The target is a putative PemK protein from Actinomycetes.

Target sequence: MIRGAVYRVDLGEARRGHEQRSRRYGLVLSPTDMAWSVATIVPTSTRAQPAVFRPEIELGGVPTRFLVDQLRSIDVRFLHGEPAYFLHREEFEEVEVAVSRYLGL

Starting antibody Fv, with its heavy chain (HC) and light chain (LC) each numbered sequentially: VH: EVKLVESGGGLVQPGGSLKLSCAASGITFSNYRMSWVRQTPEKRLEWVAYIRGSSDKKYYPDTVKGRFTISRDNAKNSLYLQMSSLRSEDTAMYYCARDIQTPDGGQGMDVWGAGTTVTVSS VL: DIQMTQSPSSLSASLGGKVTITCKASQDIYKAVAWYQHKPGKGPRLLIQYISRLQPDIPSRFTGSGSGRDYSFSISNLEPEDIAIYYCLQYRYGYTFGGGTQLEIK

Predicted starting complex, target first:
């Protein structure tokens, strides 16, 4: 798994009305050179409520919130395939700053 | 058919300013990130700037940061590059390009204009 | 800032032949490479994204491969229309183009 890359996440989620059409992605924060069975991700949503700890970045032209308040560890088998998106350096820094502030680091 | 047409190139003295325009048609312009890329006389391609579709967030390499400003008017389907403090090394063919990301790790500029020439010379 | 070193700067080959162009990144770019064709009087044309994925309407005689820092692009069954300058682009860490390769056909 590549730090700073966005992957499809298959979490088998609770469906709510029309949210089934929303894409579900996770940004990998864990080290790239680590051969672990677990990765640390920031989940994304196009429909989540805005917050100062939810940076908004376009993925494929679609405004997408990075849900720092839902940071989690996940088995890498739930991260499907090759990377879906790569964040620009400054976009990734925006998320890194938000994570640091949210965790009080 | 998606079409991008650049304009505003010309001859300018060092230290001068110039504003390039790009007119887009055949797309929902506000849905797309846009870039400016230049080709130098030595045939090198250099990315110059890009701007998000739905916001004013803008990105530049260090070579032009502080001198160039990318902007857009989504109501007019237009992209702009304001260049100031121009140097001889800014002499190039300037292209506007549609910038895409695909959900399979693809990224780049898939539609380009034919370019507009900027010459910075005494 | 990431560097892309493209080789060779020019090459010449026969019709129906095969050529290979390489790009070396200054650090791992995790297959985030695209390849462009550029002809005079036109804007560049995107051929390949993410190492090997052909754009629509690009013939399969254009191929890409590589990993880590080392990437290759090949054209087989060369045609007169393939005379152009070819560029790699890395897009993992902003955008950096290779220096270009002028292809000529004898």
């Amino acid at each position: 798994m590549i730090r700073g890359a966005v992957y499809r996440v298959d979490l088998g989620e609770a469906r709510r009305g029309h949210e089934q059409r929303s894409r579900r992605y996770g940004l990998v924060l864990s080290p790239t050179d680590m051969a672990w069975s677990v990765a640390t991700i920031v989940p994304t949503s196009t429909r989540a409520q805005p917050a100062v700890f939810r940076p908004e970045i376009e993925l494929g032209g679609v405004p997408t919130r990075f849900l720092v308040d839902q940071l989690r560890s996940i088995d890498v088998r739930f991260l499907h395939g090759e990377p879906a998106y790569f964040l620009h350096r400054e976009e990734f820094e925006e998320v890194e700053v938000a994570v640091s502030r949210y965790l009080g680091l | 058919e998606v079409k991008l047409v650049e304009s505003g190139g010309g001859l300018v003295q060092p230290g001068g300013s110039l504003k390039l325009s790009c007119a887009a048609s055949g797309i929902t312009f506000s849905n797309y990130r846009m870039s400016w890329v230049r080709q130098t006389p030595e045939k090198r391609l250099e990315w110059v700037a890009y701007i998000r579709g739905s916001s004013d967030k803008k990105y530049y390499p260090d070579t032009v940061k502080g001198r160039f400003t990318i902007s857009r008017d989504n109501a007019k389907n237009s992209l702009y590059l304001q260049m100031s403090s121009l140097r001889s090394e800014d002499t190039a063919m300037y292209y506007c390009a549609r910038d895409i990301q695909t959900p399979d790790g693809g990224q780049g500029m898939d539609v380009w204009g034919a370019g507009t020439t900027v010459t910075v010379s005494s | 800032d990431i560097q892309m070193t493209q080789s060779p700067s020019s090459l010449s080959a026969s019709l129906g032949g095969k050529v290979t162009i390489t790009c070396k990144a200054s650090q791992d770019i995790y297959k985030a490479v695209a390849w462009y064709q550029h002809k005079p009087g036109k804007g560049p044309r995107l051929l390949i994204q993410y190492i090997s994925r052909l754009q629509p309407d690009i013939p399969s005689r254009f191929t890409g491969s590589g990993s880590g820092r080392d990437y290759s692009f090949s054209i087989s069954n060369l045609e007169p229309e393939d005379i152009a300058i070819y560029y790699c682009l890395q897009y993992r860490y902003g955008y950096t183009f290779g220096g270009g390769t002028q292809l000529e056909i004898k």

All structures and binding effects described here are computed predictions, and none has been measured.

The first mutant, HC Gly105Tyr, is predicted to destabilize the complex severely. In CDR-H3 of the starting design, Gly105 forms backbone hydrogen bonds with target Pro83 and Ala84, whereas tyrosine only grazes them. HC Asp104 gains a salt bridge to target Arg8, but LC Tyr50 stops packing against target Phe86. The ring is probably too bulky for such a close approach of the two backbones.

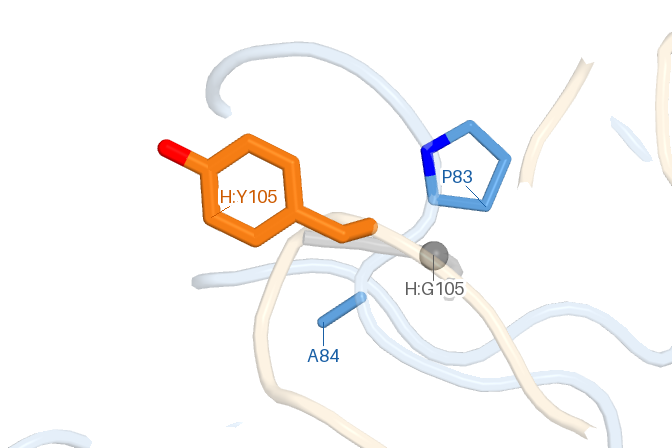
HC Gly105Tyr beside target Pro83 and Ala84, with the old side chain in gray, the new one in orange and target residues in blue. Dashes in these pictures mark polar contacts in a single prediction; the text follows the consensus of the predictions, so the two can differ.

HC Gly105Ser is predicted to be tolerated, with no clear gain. Serine keeps the backbone bond to target Ala84, hydrogen-bonds to the Pro83 backbone and packs against Phe86, although HC Arg52 loses its packing on target Glu58. Position 105 seems to have room for a small side chain. The starting design remains the best so far.

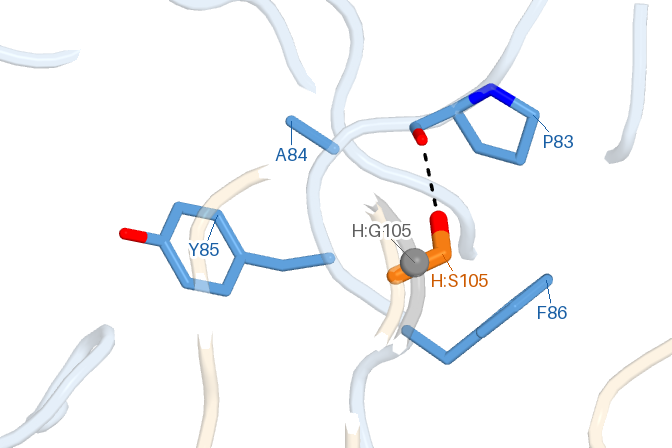
HC Gly105Ser with target Pro83, Ala84, Tyr85 and Phe86.

The double mutant HC Gly53Tyr/LC Tyr50Gly is predicted to be highly damaging. Originally, the backbone of Gly53 in CDR-H2 hydrogen-bonds to target Glu58, while Tyr50 in CDR-L2 hydrogen-bonds to target Glu82 and packs against it and Phe86. The mutant cannot be placed reliably on the target, so its contacts are unknown. Crowding near Glu58, loss of the LC ring, or both could be responsible.

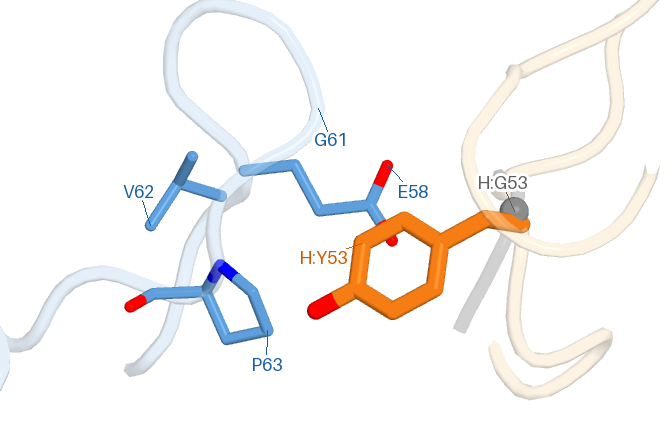
HC Gly53Tyr, laid onto the earlier design's pose, near target Glu58, Gly61, Val62 and Pro63.

With HC Arg52Lys/LC Arg92Asp, the prediction is a strongly destabilized complex. Arg52 in CDR-H2 hydrogen-bonds to the backbone of target Glu56 and packs against Ile57 and Glu58. Lysine keeps only the Glu58 contact and adds a salt bridge to Glu91. In CDR-L3, Asp92 still rests on target Phe86 but lacks the arginine's hydrogen bond to the Arg3 backbone, and LC Tyr93 newly reaches target Arg89 and Glu93. The lost bonds to the target backbone may outweigh these gains, though neither mutation can be singled out.

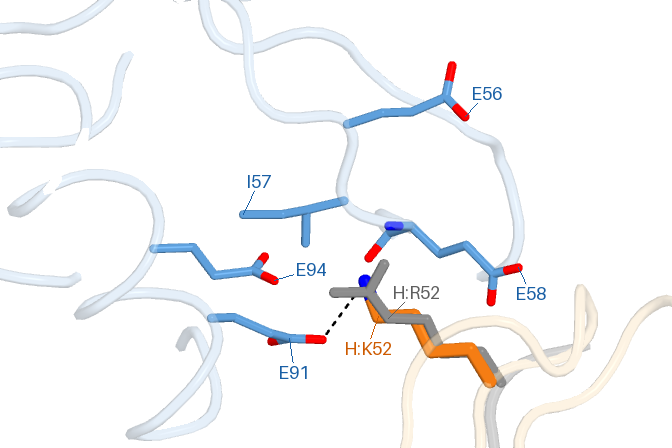
HC Arg52Lys among target Glu56, Ile57, Glu58, Glu91 and Glu94.

HC Tyr50Ile/HC Ser55Tyr is predicted to leave stability essentially unchanged and is not kept. In CDR-H2, Tyr50 packs against target His88 and Ser55 just brushes Glu58, but neither replacement makes a lasting contact. This suggests that the HC Tyr50 ring is dispensable.

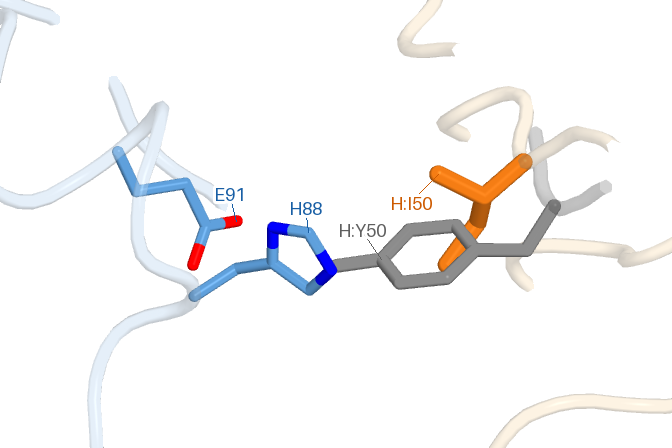
HC Tyr50Ile near target His88 and Glu91.

HC Asn31Gln/HC Pro103Tyr is predicted to destabilize the complex. Position 31 in CDR-H1 only skims target Gly61 with either residue, and tyrosine at 103 packs against target Tyr85 as proline does. The contacts do not explain the loss. One possibility is that proline's rigidity helps shape CDR-H3.

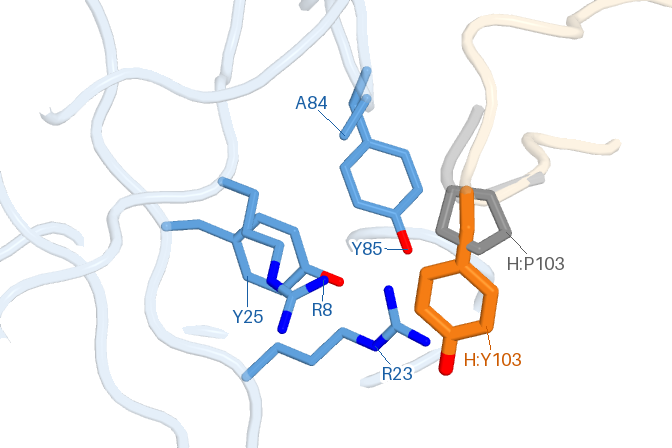
HC Pro103Tyr with target Arg8, Arg23, Tyr25, Ala84 and Tyr85.

The conservative mutation LC Arg92Lys is predicted to be tolerated. Lysine preserves both the hydrogen bond to the target Arg3 backbone and the packing on Phe86, and HC Trp47 comes into contact with target His88. Arginine's guanidinium group thus appears unnecessary here, but with no clear gain, the mutation is not carried forward.

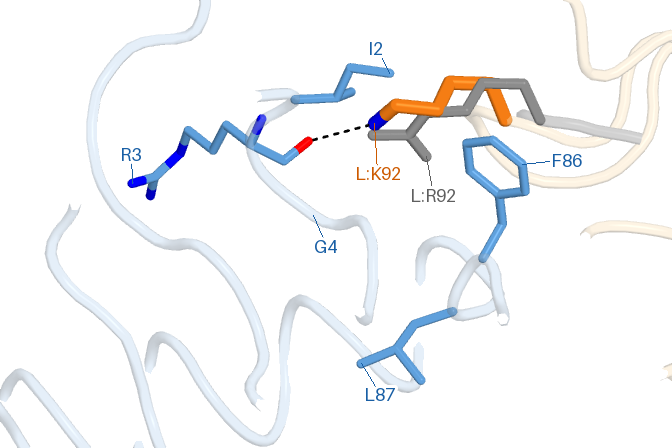
LC Arg92Lys beside target Ile2, Arg3, Gly4, Phe86 and Leu87.

HC Asp104Glu/LC Tyr50Ser is predicted to be damaging. Either acid at HC 104 makes only marginal contact with target Pro83 and Ala84, while serine at LC 50 gives up the tyrosine's hydrogen bond to Glu82 and its packing on Glu82 and Phe86. Elsewhere, HC Arg33 gains a hydrogen bond to the target Glu58 backbone, and HC Arg52 stops packing on that residue. The missing ring is the likelier cause, although the pair does not isolate it.

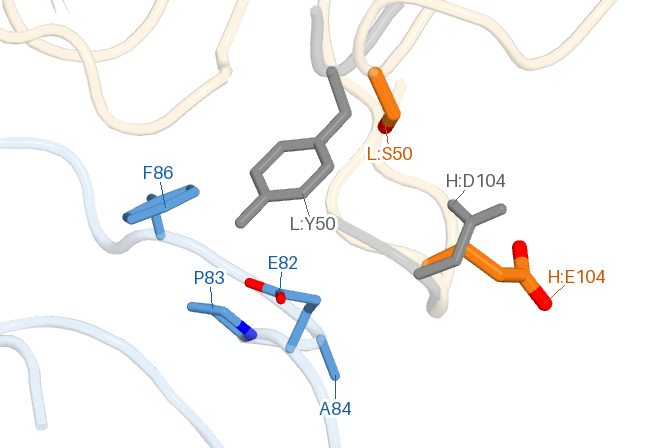
LC Tyr50Ser/HC Asp104Glu with target Glu82, Pro83, Ala84 and Phe86.

A large destabilization is predicted for LC Tyr91Asp. This CDR-L3 tyrosine packs against target Phe86, and with aspartate in its place no dependable binding pose emerges. A short, charged side chain is presumably a poor partner for the nonpolar phenyl ring.

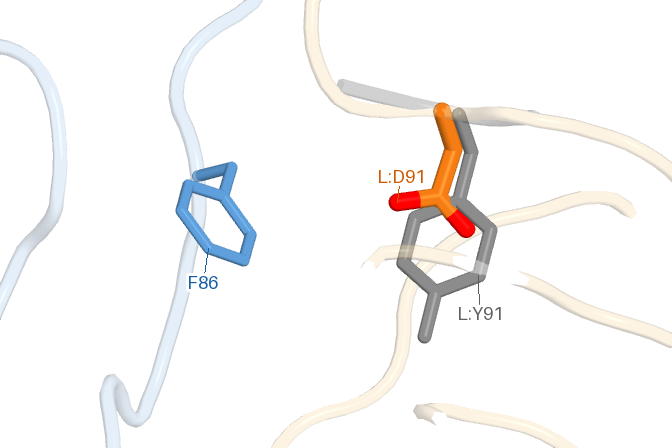
LC Tyr91Asp next to target Phe86.

HC Pro103Arg/LC Tyr91Val is also predicted to be very damaging. It replaces residues that pack against target Tyr85 and Phe86, respectively, and leaves the binding pose uncertain. Valine may be too small to stand in for the ring, and arginine could be repelled by nearby target Arg8 and Arg23, but their effects cannot be separated.

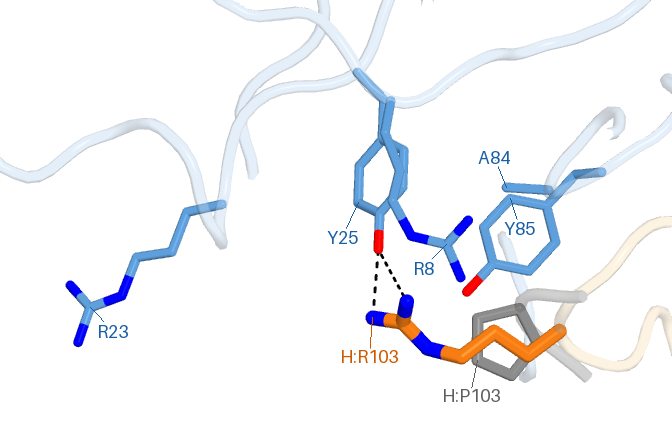
HC Pro103Arg near target Arg8, Arg23, Tyr25, Ala84 and Tyr85.

Combining HC Pro103Leu/LC Arg92Asp is predicted to destabilize the complex sharply. The original residues supply packing on target Tyr85 and Phe86 and the bond to the Arg3 backbone, and the mutant has no trustworthy pose to compare. Both mutants carrying LC Asp92 fare badly, as do all those replacing HC Pro103, though always alongside another mutation. The starting design is still the best so far.

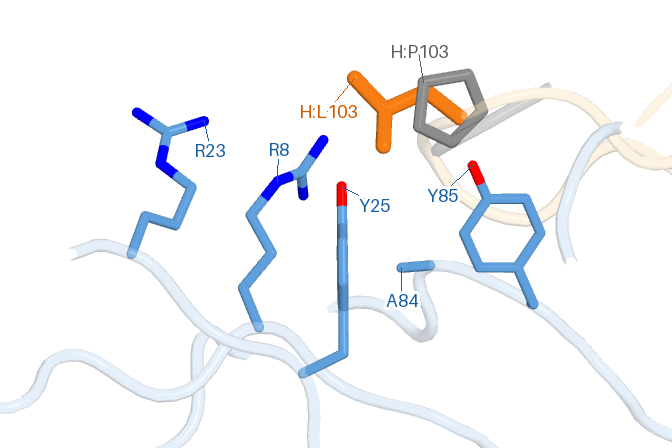
HC Pro103Leu with target Arg8, Arg23, Tyr25, Ala84 and Tyr85.

HC Asn31Gly/HC Arg52Asn is predicted to stabilize the complex. Position 31 still only skims target Gly61. Asn52 gives up the arginine's contacts with target Glu56 and Ile57, but hydrogen-bonds to Glu58 and packs against it. That direct bond may compensate in a way the earlier lysine does not, although Gly31 could also contribute. The gain comes even though HC Asp56 now lies near the like-charged Glu58 and HC Tyr50 loses its packing on target His88. This mutant becomes the best design so far.

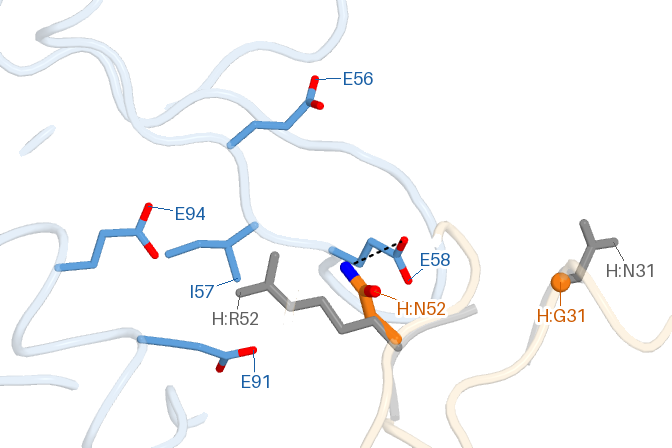
HC Arg52Asn/HC Asn31Gly, shown with target Glu56, Ile57, Glu58, Glu91 and Glu94.

On this new background, LC Tyr93Arg is predicted to be tolerated without being advantageous. Tyr93 in CDR-L3 has no consistent target contact, while arginine packs against target Arg89. HC Trp47 gains contact with target His88, but HC Ser54 loses its hydrogen bonds to Glu58. These changes may cancel, and Tyr93 stays.

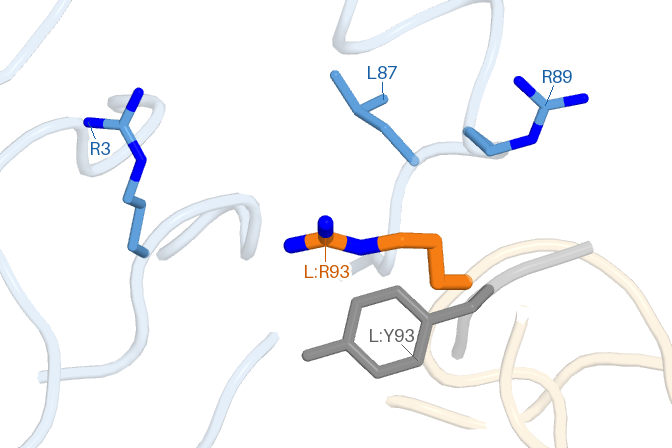
LC Tyr93Arg near target Arg3, Leu87 and Arg89.

HC Gly53Ser/LC Arg92Tyr is predicted to be advantageous. Ser53 keeps the backbone hydrogen bond to target Glu58 and adds one from its side chain, while neighboring HC Ser54 loses its own bonds to that residue. Tyr92 retains the bond to the target Arg3 backbone and the packing on Phe86, and trades a contact with Gly4 for one with Ile2. In addition, LC Tyr93 packs on target Arg89 and hydrogen-bonds to Glu93, and HC Trp47 meets His88. A hydroxyl facing a carboxylate and a ring between hydrophobic side chains are both plausible sources of the gain. The two mutations join the best design so far.

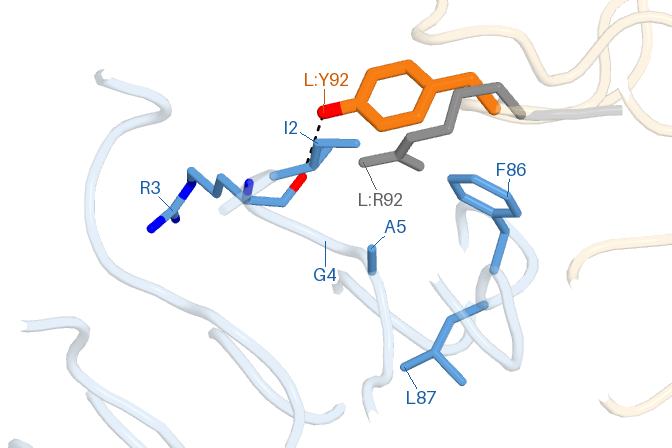
LC Arg92Tyr with target Ile2, Arg3, Gly4, Ala5, Phe86 and Leu87.

Adding HC Gln107Leu is predicted to stabilize the complex further, and it is kept. Glutamine at this CDR-H3 position hardly reaches target Phe86, whereas leucine packs against both Phe86 and His88, probably because a nonpolar side chain fits better between these rings. HC Arg33 and HC Asp99 now hydrogen-bond to His88, and HC Gln101 packs on target Leu59. The HC Trp47 contact with His88 and the HC Gly105 backbone bond to target Pro83 are lost.

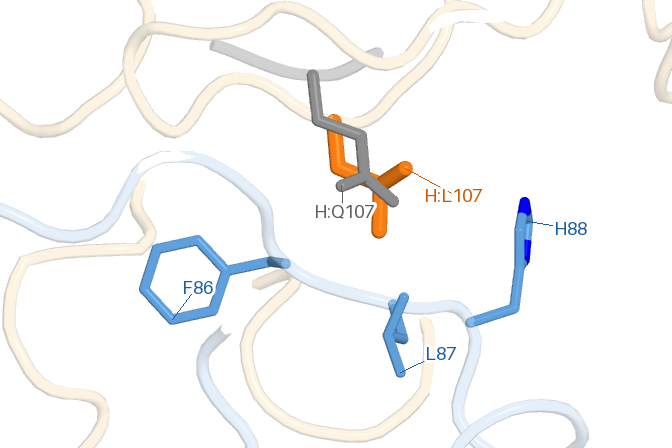
HC Gln107Leu with target Phe86, Leu87 and His88.

The best design overall carries HC Asn31Gly/HC Arg52Asn/HC Gly53Ser/HC Gln107Leu/LC Arg92Tyr. It has a confidently modelled interface and is predicted to form a far more stable complex than the starting design.

Final sequence: VH: EVKLVESGGGLVQPGGSLKLSCAASGITFSGYRMSWVRQTPEKRLEWVAYINSSSDKKYYPDTVKGRFTISRDNAKNSLYLQMSSLRSEDTAMYYCARDIQTPDGGLGMDVWGAGTTVTVSS VL: DIQMTQSPSSLSASLGGKVTITCKASQDIYKAVAWYQHKPGKGPRLLIQYISRLQPDIPSRFTGSGSGRDYSFSISNLEPEDIAIYYCLQYYYGYTFGGGTQLEIK

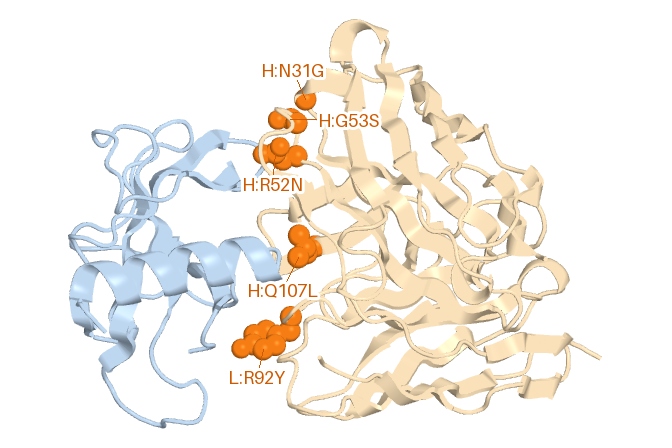
The final complex, with the target in pale blue, the binder in pale orange and the side chains that differ from the start as orange spheres.

The predictions favor a binder that surrounds the target loop from Glu82 to His88, above all Phe86, with aromatic and nonpolar side chains. That means tyrosines at LC 50 and LC 91 and leucine at HC 107. LC 92 does best as tyrosine, though it also accepts arginine or lysine, and each of these bonds to the target Arg3 backbone. HC 105 should stay small, as glycine or serine, so its backbone can pair with target Ala84, and proline is the safest choice at HC 103, against target Tyr85. Near target Glu58, the favored design has short polar residues at HC 52 and 53, each introduced with a partner mutation. Its supporting contacts include hydrogen bonds from HC Arg33 and Asp99 to target His88, and salt bridges from HC Lys57, LC Asp1 and LC Lys31 to target Glu94, Arg89 and Glu82, respectively.

The clearest predicted liabilities are a bulky ring at HC 105 and aspartate at LC 91. On the weaker evidence of double mutants, the predictions also argue against shrinking LC Tyr50 or Tyr91, placing aspartate at LC 92 or tyrosine at HC 53, and replacing HC Pro103.